Student: The target is a response regulator from Archaea, with this sequence: MKKIVMVVDDDGEVRKTLVDVLSSFFEVIEASSGEAAVKLFCKHTPHVILMDIAMPGMSGIEATRKIKEKHPRAKVIGLSAYHDTRGQEMLKAGAREVLPKPASLAVLLERIRWHLEHNNNNKRD

The starting design is a 91-residue minibinder: MEEDKEDKEEKEKAKEFYRFAFKLLLAKEMIEYLLKTGELPEEVRKEVEDASKYAKDIAKKYITNPGDPSALDELRELFRKILKIFQRHLP

Predicted starting complex, target first:
Amino acid sequence: MKKIVMVVDDDGEVRKTLVDVLSSFFEVIEASSGEAAVKLFCKHTPHVILMDIAMPGMSGIEATRKIKEKHPRAKVIGLSAYHDTRGQEMLKAGAREVLPKPASLAVLLERIRWHLEHNNNNKRD
Amino acid sequence: MEEDKEDKEEKEKAKEFYRFAFKLLLAKEMIEYLLKTGELPEEVRKEVEDASKYAKDIAKKYITNPGDPSALDELRELFRKILKIFQRHLP
């Protein structure tokens, strides 16, 4: 039984690159916006979400907040291009952690698998 | 000069750099994984070693002329090739 990972990024090239590589390990669904991510989460309930922070319209921060409001156990990993103050806001919105963009494949797999294996239902934000 | 216009241009260039850097990083990591497995046929290992050298040439081309569309196109081709080998040789 394959776990479902959702990749959220408004940049089609970056998103496709992630989807292509991660599809070797997981069932992958993709969203090109924060709005789409919120809708797709409700429909598919992915096990882990890679959420780009900086997106036009609904940011990854707002998308995370909306998802966590309805699904407090959702497992969101933020992706930060600059790894700075916006990472802190992402954590406050309910993300489990924030990884730098670009993140290595080894780091992505390690952190995705860790969150898949650690069903920590005690986190609340 | 309006800050909004220059901000947009810098953001677009940062996006292009990020697209290149991310794809290159993932290609390099897939290459390193394949070379460490020790289970590749010699011909496939040679192909992966050649790809590793080509990745370095692509990176140098990009650094020399950032935004060169040929460097990104070459990287896309390299990435696609390495991804096929990677998927074929996963346990």

Where does it sit?

Tutor: Its first and third helices face the target's helix running from Glu13 to Phe25 and the nearby stretch from Lys101 to Ala106. Every structure and outcome here is a computed prediction, not a measurement. Each variant is built on the running best and compared with it.

Student: Take Y18L, in the binder's first helix. Tyr18 lies against the target's Val14, Lys101 and Pro102.

Tutor: It scores above the starting design and becomes the running best. Leucine keeps those partners, and binder Phe22 now reaches Lys101 too. Nonpolar contact seems to suffice here, without a ring or hydroxyl.

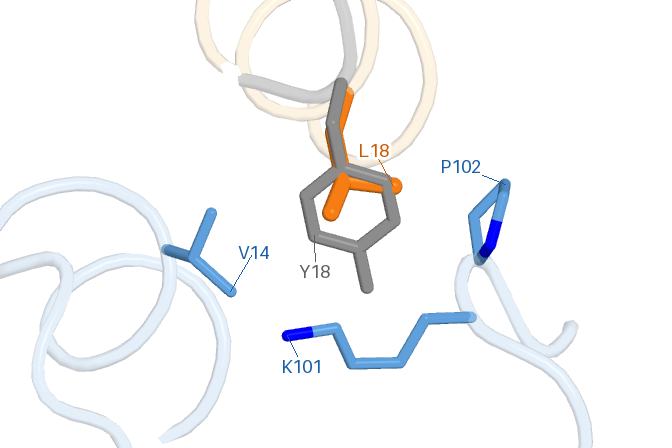
Y18L beside target Val14, Lys101 and Pro102, with the old side chain gray, the new one orange and target residues blue. These views use one predicted model apiece and draw its polar contacts as dashes; a bond that most other predictions lack is treated as absent in the text.

Student: What about L26E? Leu26, on the same helix, touches target Val21 and Leu105.

Tutor: It scores far below the running best, with no reliable binding pose. Burying a carboxylate among hydrophobic side chains probably costs too much.

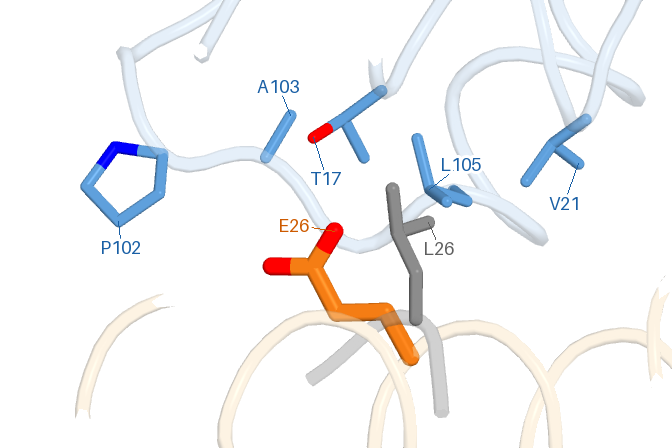
L26E with target Thr17, Val21, Pro102, Ala103 and Leu105.

Student: And L25W with F86Q? Leu25 rests on target Pro102, Ala103 and Ser104, while Phe86, in the third helix, meets target Phe25.

Tutor: The pair badly underperforms in silico, and the binder's placement becomes uncertain. Tryptophan may crowd the loop, or glutamine may be a poor replacement for an aromatic contact.

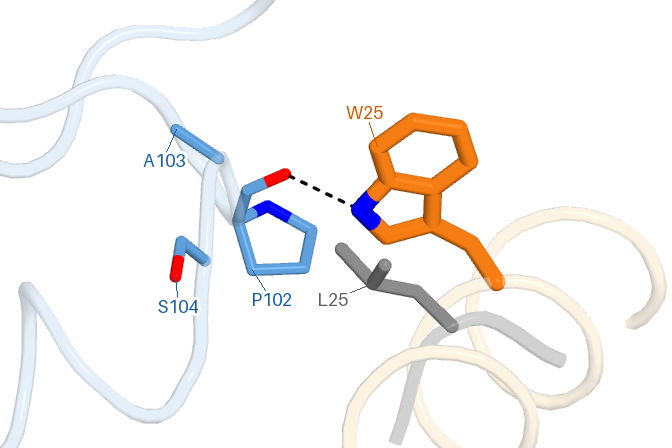
L25W near target Pro102, Ala103 and Ser104.

Student: F79E and L83V are both in the third helix. Phe79 covers target Thr17 and Val21, and Leu83 touches Asp20 and Val21.

Tutor: They are predicted to destabilize the complex severely, and no trustworthy pose emerges. Both alter the cover over Val21, one adding charge and the other shortening the side chain, so either could be responsible.

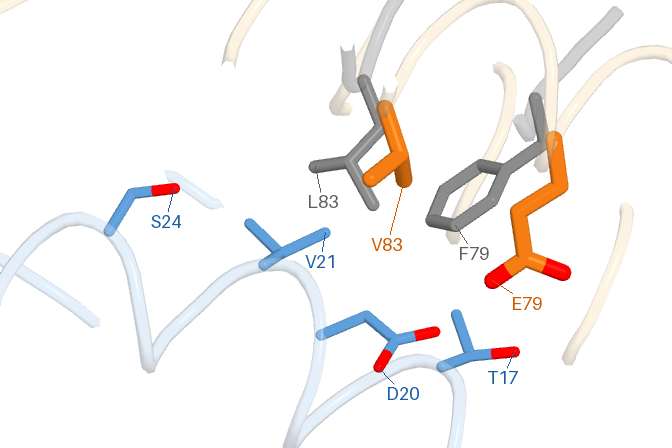
F79E and L83V, laid onto the earlier design's pose, with target Thr17, Asp20, Val21 and Ser24.

Student: How do L25G and L26K fare? These leucines contact the target's Pro102 to Ser104, and its Val21 and Leu105, respectively.

Tutor: Far below the running best, without a settled pose. Glycine removes a side chain and tends to loosen helices, while lysine brings charge to a hydrophobic patch. Both are plausible causes.

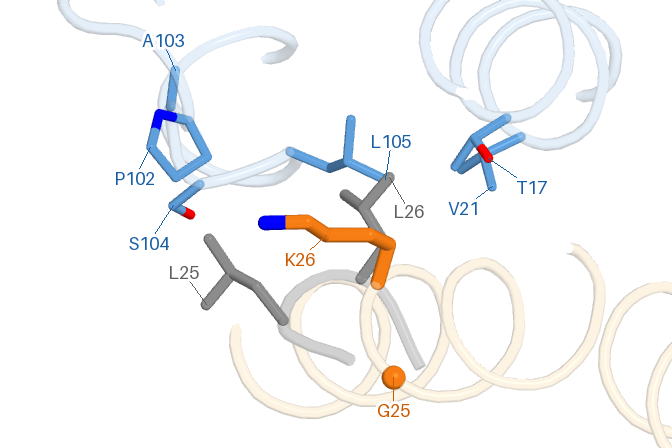
L25G and L26K with target Thr17, Val21 and Pro102 through Leu105.

Student: Next is Q87T with L90F. Gln87 hydrogen-bonds to target Ser24, and Leu90, in the binder's tail, touches target Ser24 and Phe25.

Tutor: This variant underperforms by a wide margin. Thr87 only grazes Ser24, and Phe90 retains just the target's Phe25. Loosening the hold on Ser24 may matter, though these modest changes hardly explain so large a drop.

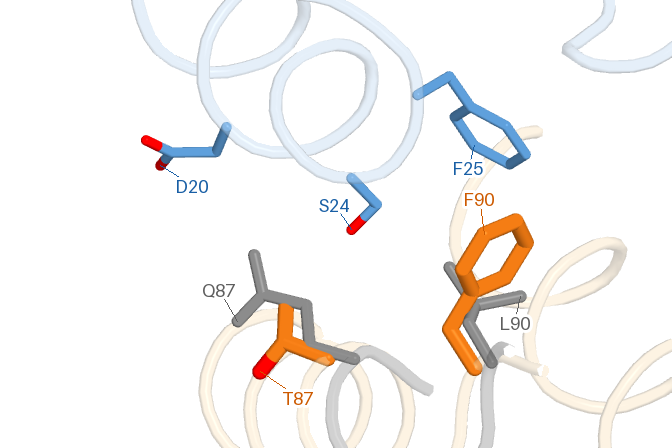
Q87T and L90F near target Asp20, Ser24 and Phe25.

Student: What happens with F22M and L26E? Phe22 spans target Val14, Leu18 and Lys101 to Ala103, and Leu26 meets Val21 and Leu105.

Tutor: The variant scores far below the running best and cannot be placed with confidence. L26E does that alone, so we learn little about methionine.

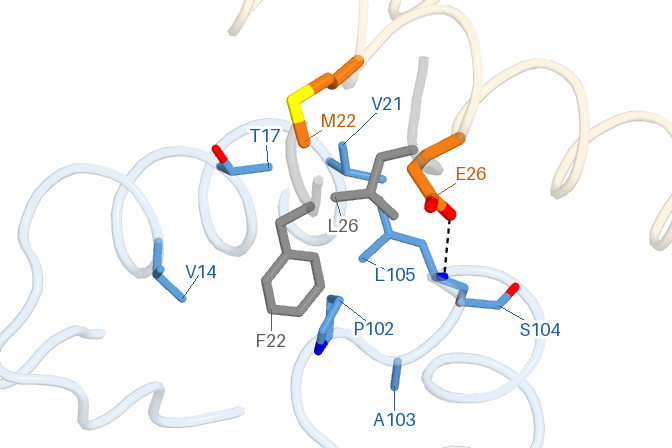
F22M and L26E with target Val14, Thr17, Val21 and Pro102 through Leu105.

Student: Consider E29K with F86V. Glu29 lies against target Ser104 and Leu105 and hydrogen-bonds to the backbone of Leu105 and Ala106. Phe86 contacts target Phe25.

Tutor: Strong destabilization is predicted, with no dependable pose. Backbone NH groups at the start of a helix welcome a carboxylate, which lysine cannot imitate. But valine also removes an aromatic contact, so the blame is unresolved.

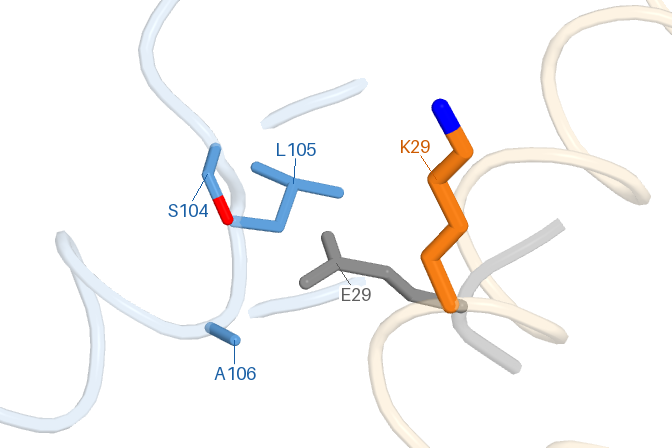
E29K beside target Ser104, Leu105 and Ala106.

Student: And K23A alone? Lys23 forms a salt bridge with target Glu13 and a hydrogen bond with Thr17.

Tutor: It underperforms heavily in silico, leaving the pose in doubt. Alanine can make neither interaction, which suggests that lysine's reach and charge help position this design.

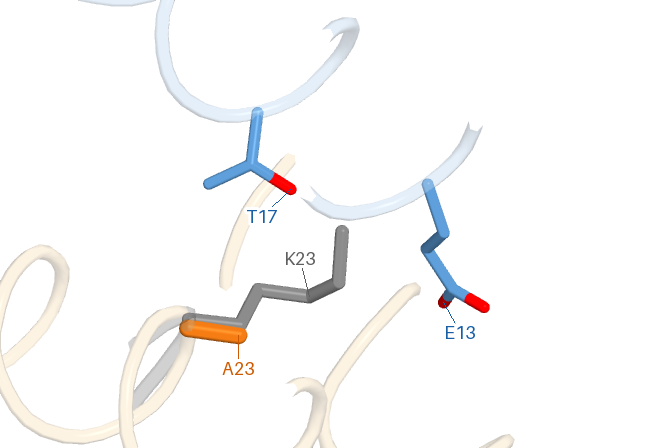
K23A with target Glu13 and Thr17.

Student: What of R19E with K53V? Arg19 touches target Glu13 and salt-bridges to Asp11. Lys53, in the second helix, has no consistent target contact.

Tutor: It scores below the running best. Valine stays out of the interface, while Glu19 sits against the like-charged Glu13. Binder Lys15 gains contact with Asp11, but Arg76 loses its salt bridge to Glu13, and Leu26 and Met30 slip off Val21. Repulsion is the likeliest cause.

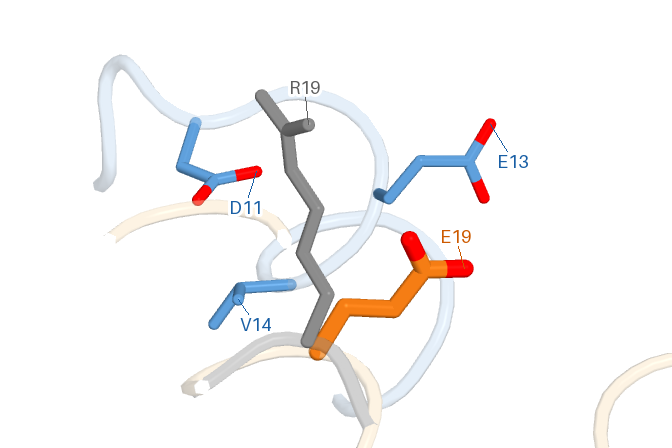
R19E near target Asp11, Glu13 and Val14.

Student: Now L25F with F79L. Leu25 lies along target Pro102 to Ser104, and Phe79 over Thr17 and Val21.

Tutor: The result is far below the running best. The binder's new Phe25 keeps the loop contacts, but Leu79 has no lasting hold on the target. The interface also shifts: binder Leu26 trades Val21 for Thr17, and Lys23 loses its hydrogen bond. The missing ring at 79 is the natural suspect, although it isn't tested alone.

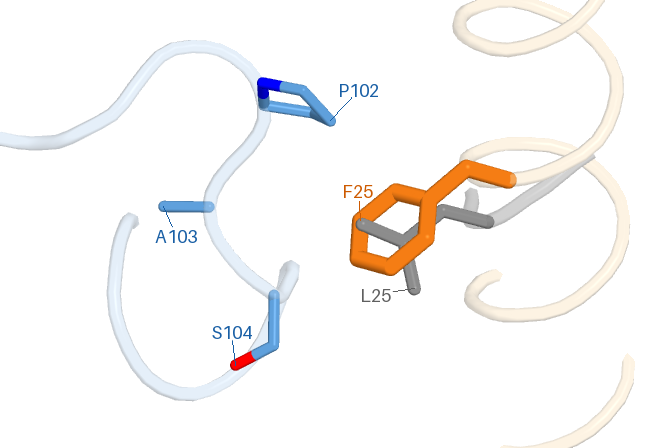
L25F with target Pro102, Ala103 and Ser104.

Student: How about A14R with F22L? Ala14 makes no regular target contact, and Phe22 touches target Val14, Leu18 and Lys101 to Ala103.

Tutor: This outperforms the running best in silico, and both substitutions carry forward. Arg14 reaches target His83. Leu22 keeps Val14, Leu18 and Pro102 and adds Thr17, giving up Lys101 and Ala103, while binder Leu26 leaves Val21. Arginine's reach may extend the interface, or leucine may fit more easily.

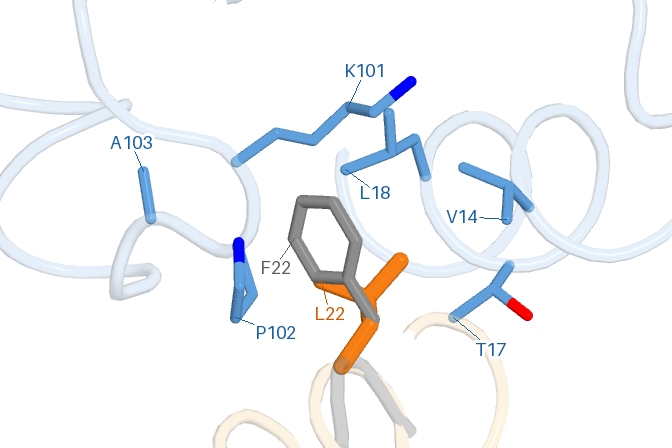
F22L among target Val14, Thr17, Leu18, Lys101, Pro102 and Ala103.

Student: Then R76N with Q87N? Arg76 salt-bridges to target Glu13, and Gln87 now hydrogen-bonds to the backbone of Asp20.

Tutor: They are predicted to destabilize the complex greatly. Asn76 loses touch with the target, and Asn87 bonds to Ser24 instead. Binder Leu26 regains Val21, but Lys23 loses its bond to Thr17 and Leu25 leaves Ala103. Removing a positive charge near Glu13 could explain it, as could shortening residue 87.

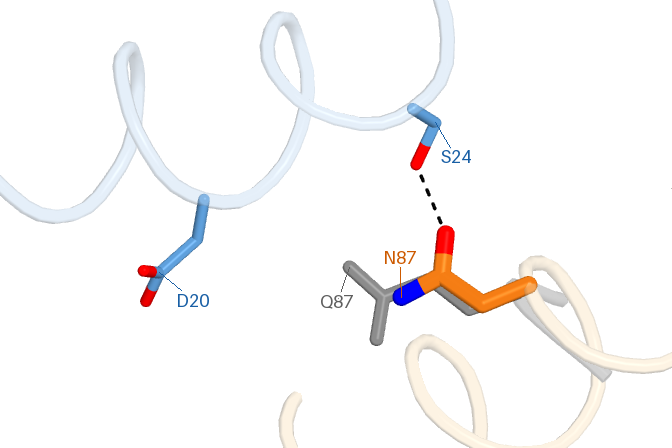
Q87N beside target Asp20 and Ser24.

Student: What do L22Y and L26F do? Leu22 contacts target Val14, Thr17, Leu18 and Pro102, while Leu26 now touches only Leu105.

Tutor: The variant scores above the running best and replaces it. Tyr22 exchanges Thr17 for Ala103, and Phe26 spreads across target Thr17, Leu18, Val21, Ser104, Leu105 and Leu108. Binder Ala21 gains Pro102, though Leu25 leaves Ala103 and Leu90 leaves target Phe25. The ring at 26 appears to fill a hydrophobic groove that leucine only partly occupies, but tyrosine may contribute too.

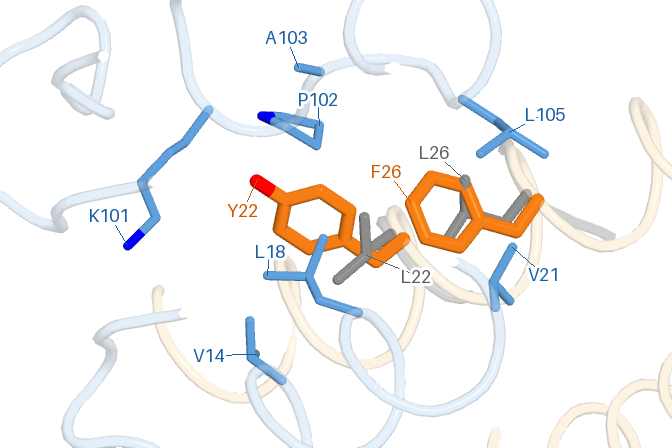
L22Y and L26F with target Val14, Leu18, Val21, Lys101, Pro102, Ala103 and Leu105.

Student: And S70E with E74Q? Neither of these third-helix residues has a steady partner on the target.

Tutor: It scores level with the running best, which stays. The new side chains don't engage the target either, presumably why their charges matter little.

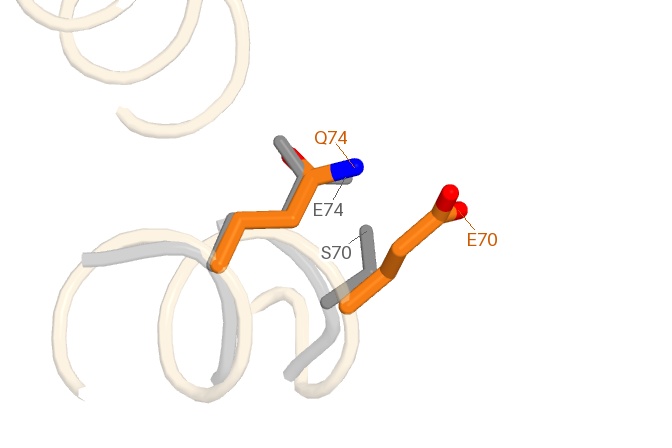
S70E and E74Q, with no target residue close enough to draw.

Student: What about K15R with K53V? Lys15 just brushes target Asp10 and Asp11, and Lys53 is away from the interface.

Tutor: Predicted stability is essentially unchanged, so neither is kept. Arg15 forms a salt bridge with Asp11, and Val53 remains out of contact. An exposed ion pair may gain little over contact with water.

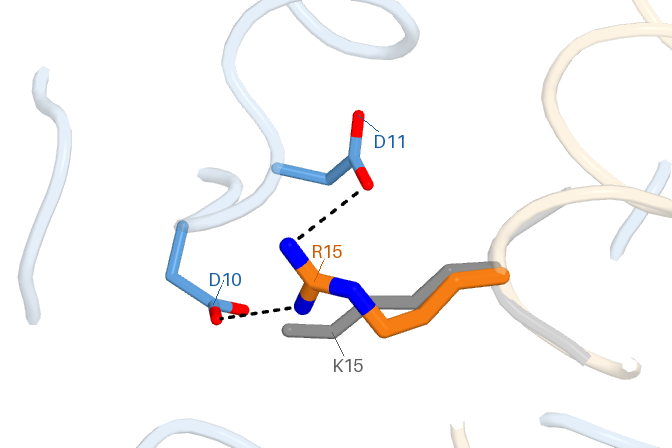
K15R near target Asp10 and Asp11.

Student: Take K23E with E29D. Lys23 pairs with target Glu13 and Thr17. Glu29 touches Ser104 and bonds to the backbone of Leu105 and Ala106.

Tutor: It underperforms the running best in silico. Glu23 loses the salt bridge and scarcely meets Thr17. Asp29 preserves the backbone bonds but leaves Ser104, and binder Tyr22 lets go of Ala103. Given K23A, losing the lysine is the more likely cause.

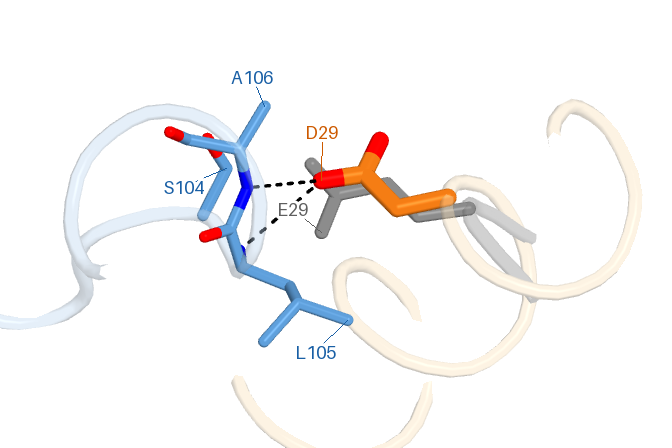
E29D beside target Ser104, Leu105 and Ala106.

Student: And Y62F with D73N, in the second and third helices? Neither position makes a persistent target contact.

Tutor: The variant roughly ties with the running best and isn't adopted. Both replacements stay off the interface, consistent with the lack of effect.

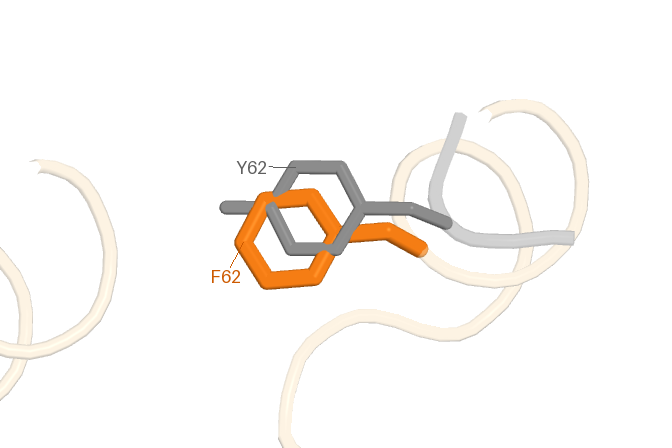
Y62F, with no target residue near enough to show.

Student: Which design is best overall?

Tutor: The one carrying A14R, Y18L, F22Y and L26F. It scores far above the start, with a confidently predicted interface. Its sequence is: MEEDKEDKEEKEKRKEFLRFAYKLLFAKEMIEYLLKTGELPEEVRKEVEDASKYAKDIAKKYITNPGDPSALDELRELFRKILKIFQRHLP

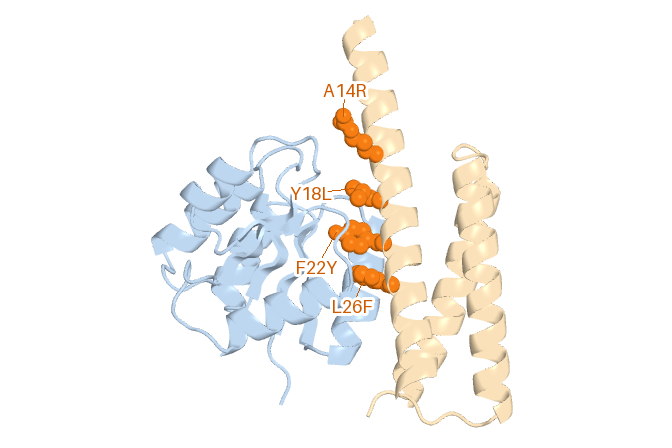
The final complex, with the target pale blue, the binder pale orange and side chains that differ from the start as orange spheres.

Student: So what does this target want from a binder?

Tutor: The predictions favor a hydrophobic center. Binder Leu18 sits by target Pro102, with Tyr22 and Phe26 filling the space between the target's Val14-to-Val21 face and its Pro102-to-Leu108 stretch. They also favor keeping binder Leu25 against Ser104, Phe79 and Leu83 over Val21, and Phe86 against target Phe25, though those positions are only tested in pairs.

Around that center, they favor positive side chains at binder positions 19, 23 and 76, facing target Asp11 and Glu13, with the clearest evidence for Lys23. A carboxylate at 29 suits the backbone of target Leu105 and Ala106, Gln87 bonds to Asp20 and Ser24, and Arg14 reaches His83.

They disfavor charge at binder position 26, acids facing target Glu13, and probably shrinking the side chains over Val21. The substitutions tried solely outside the interface offer no predicted gain.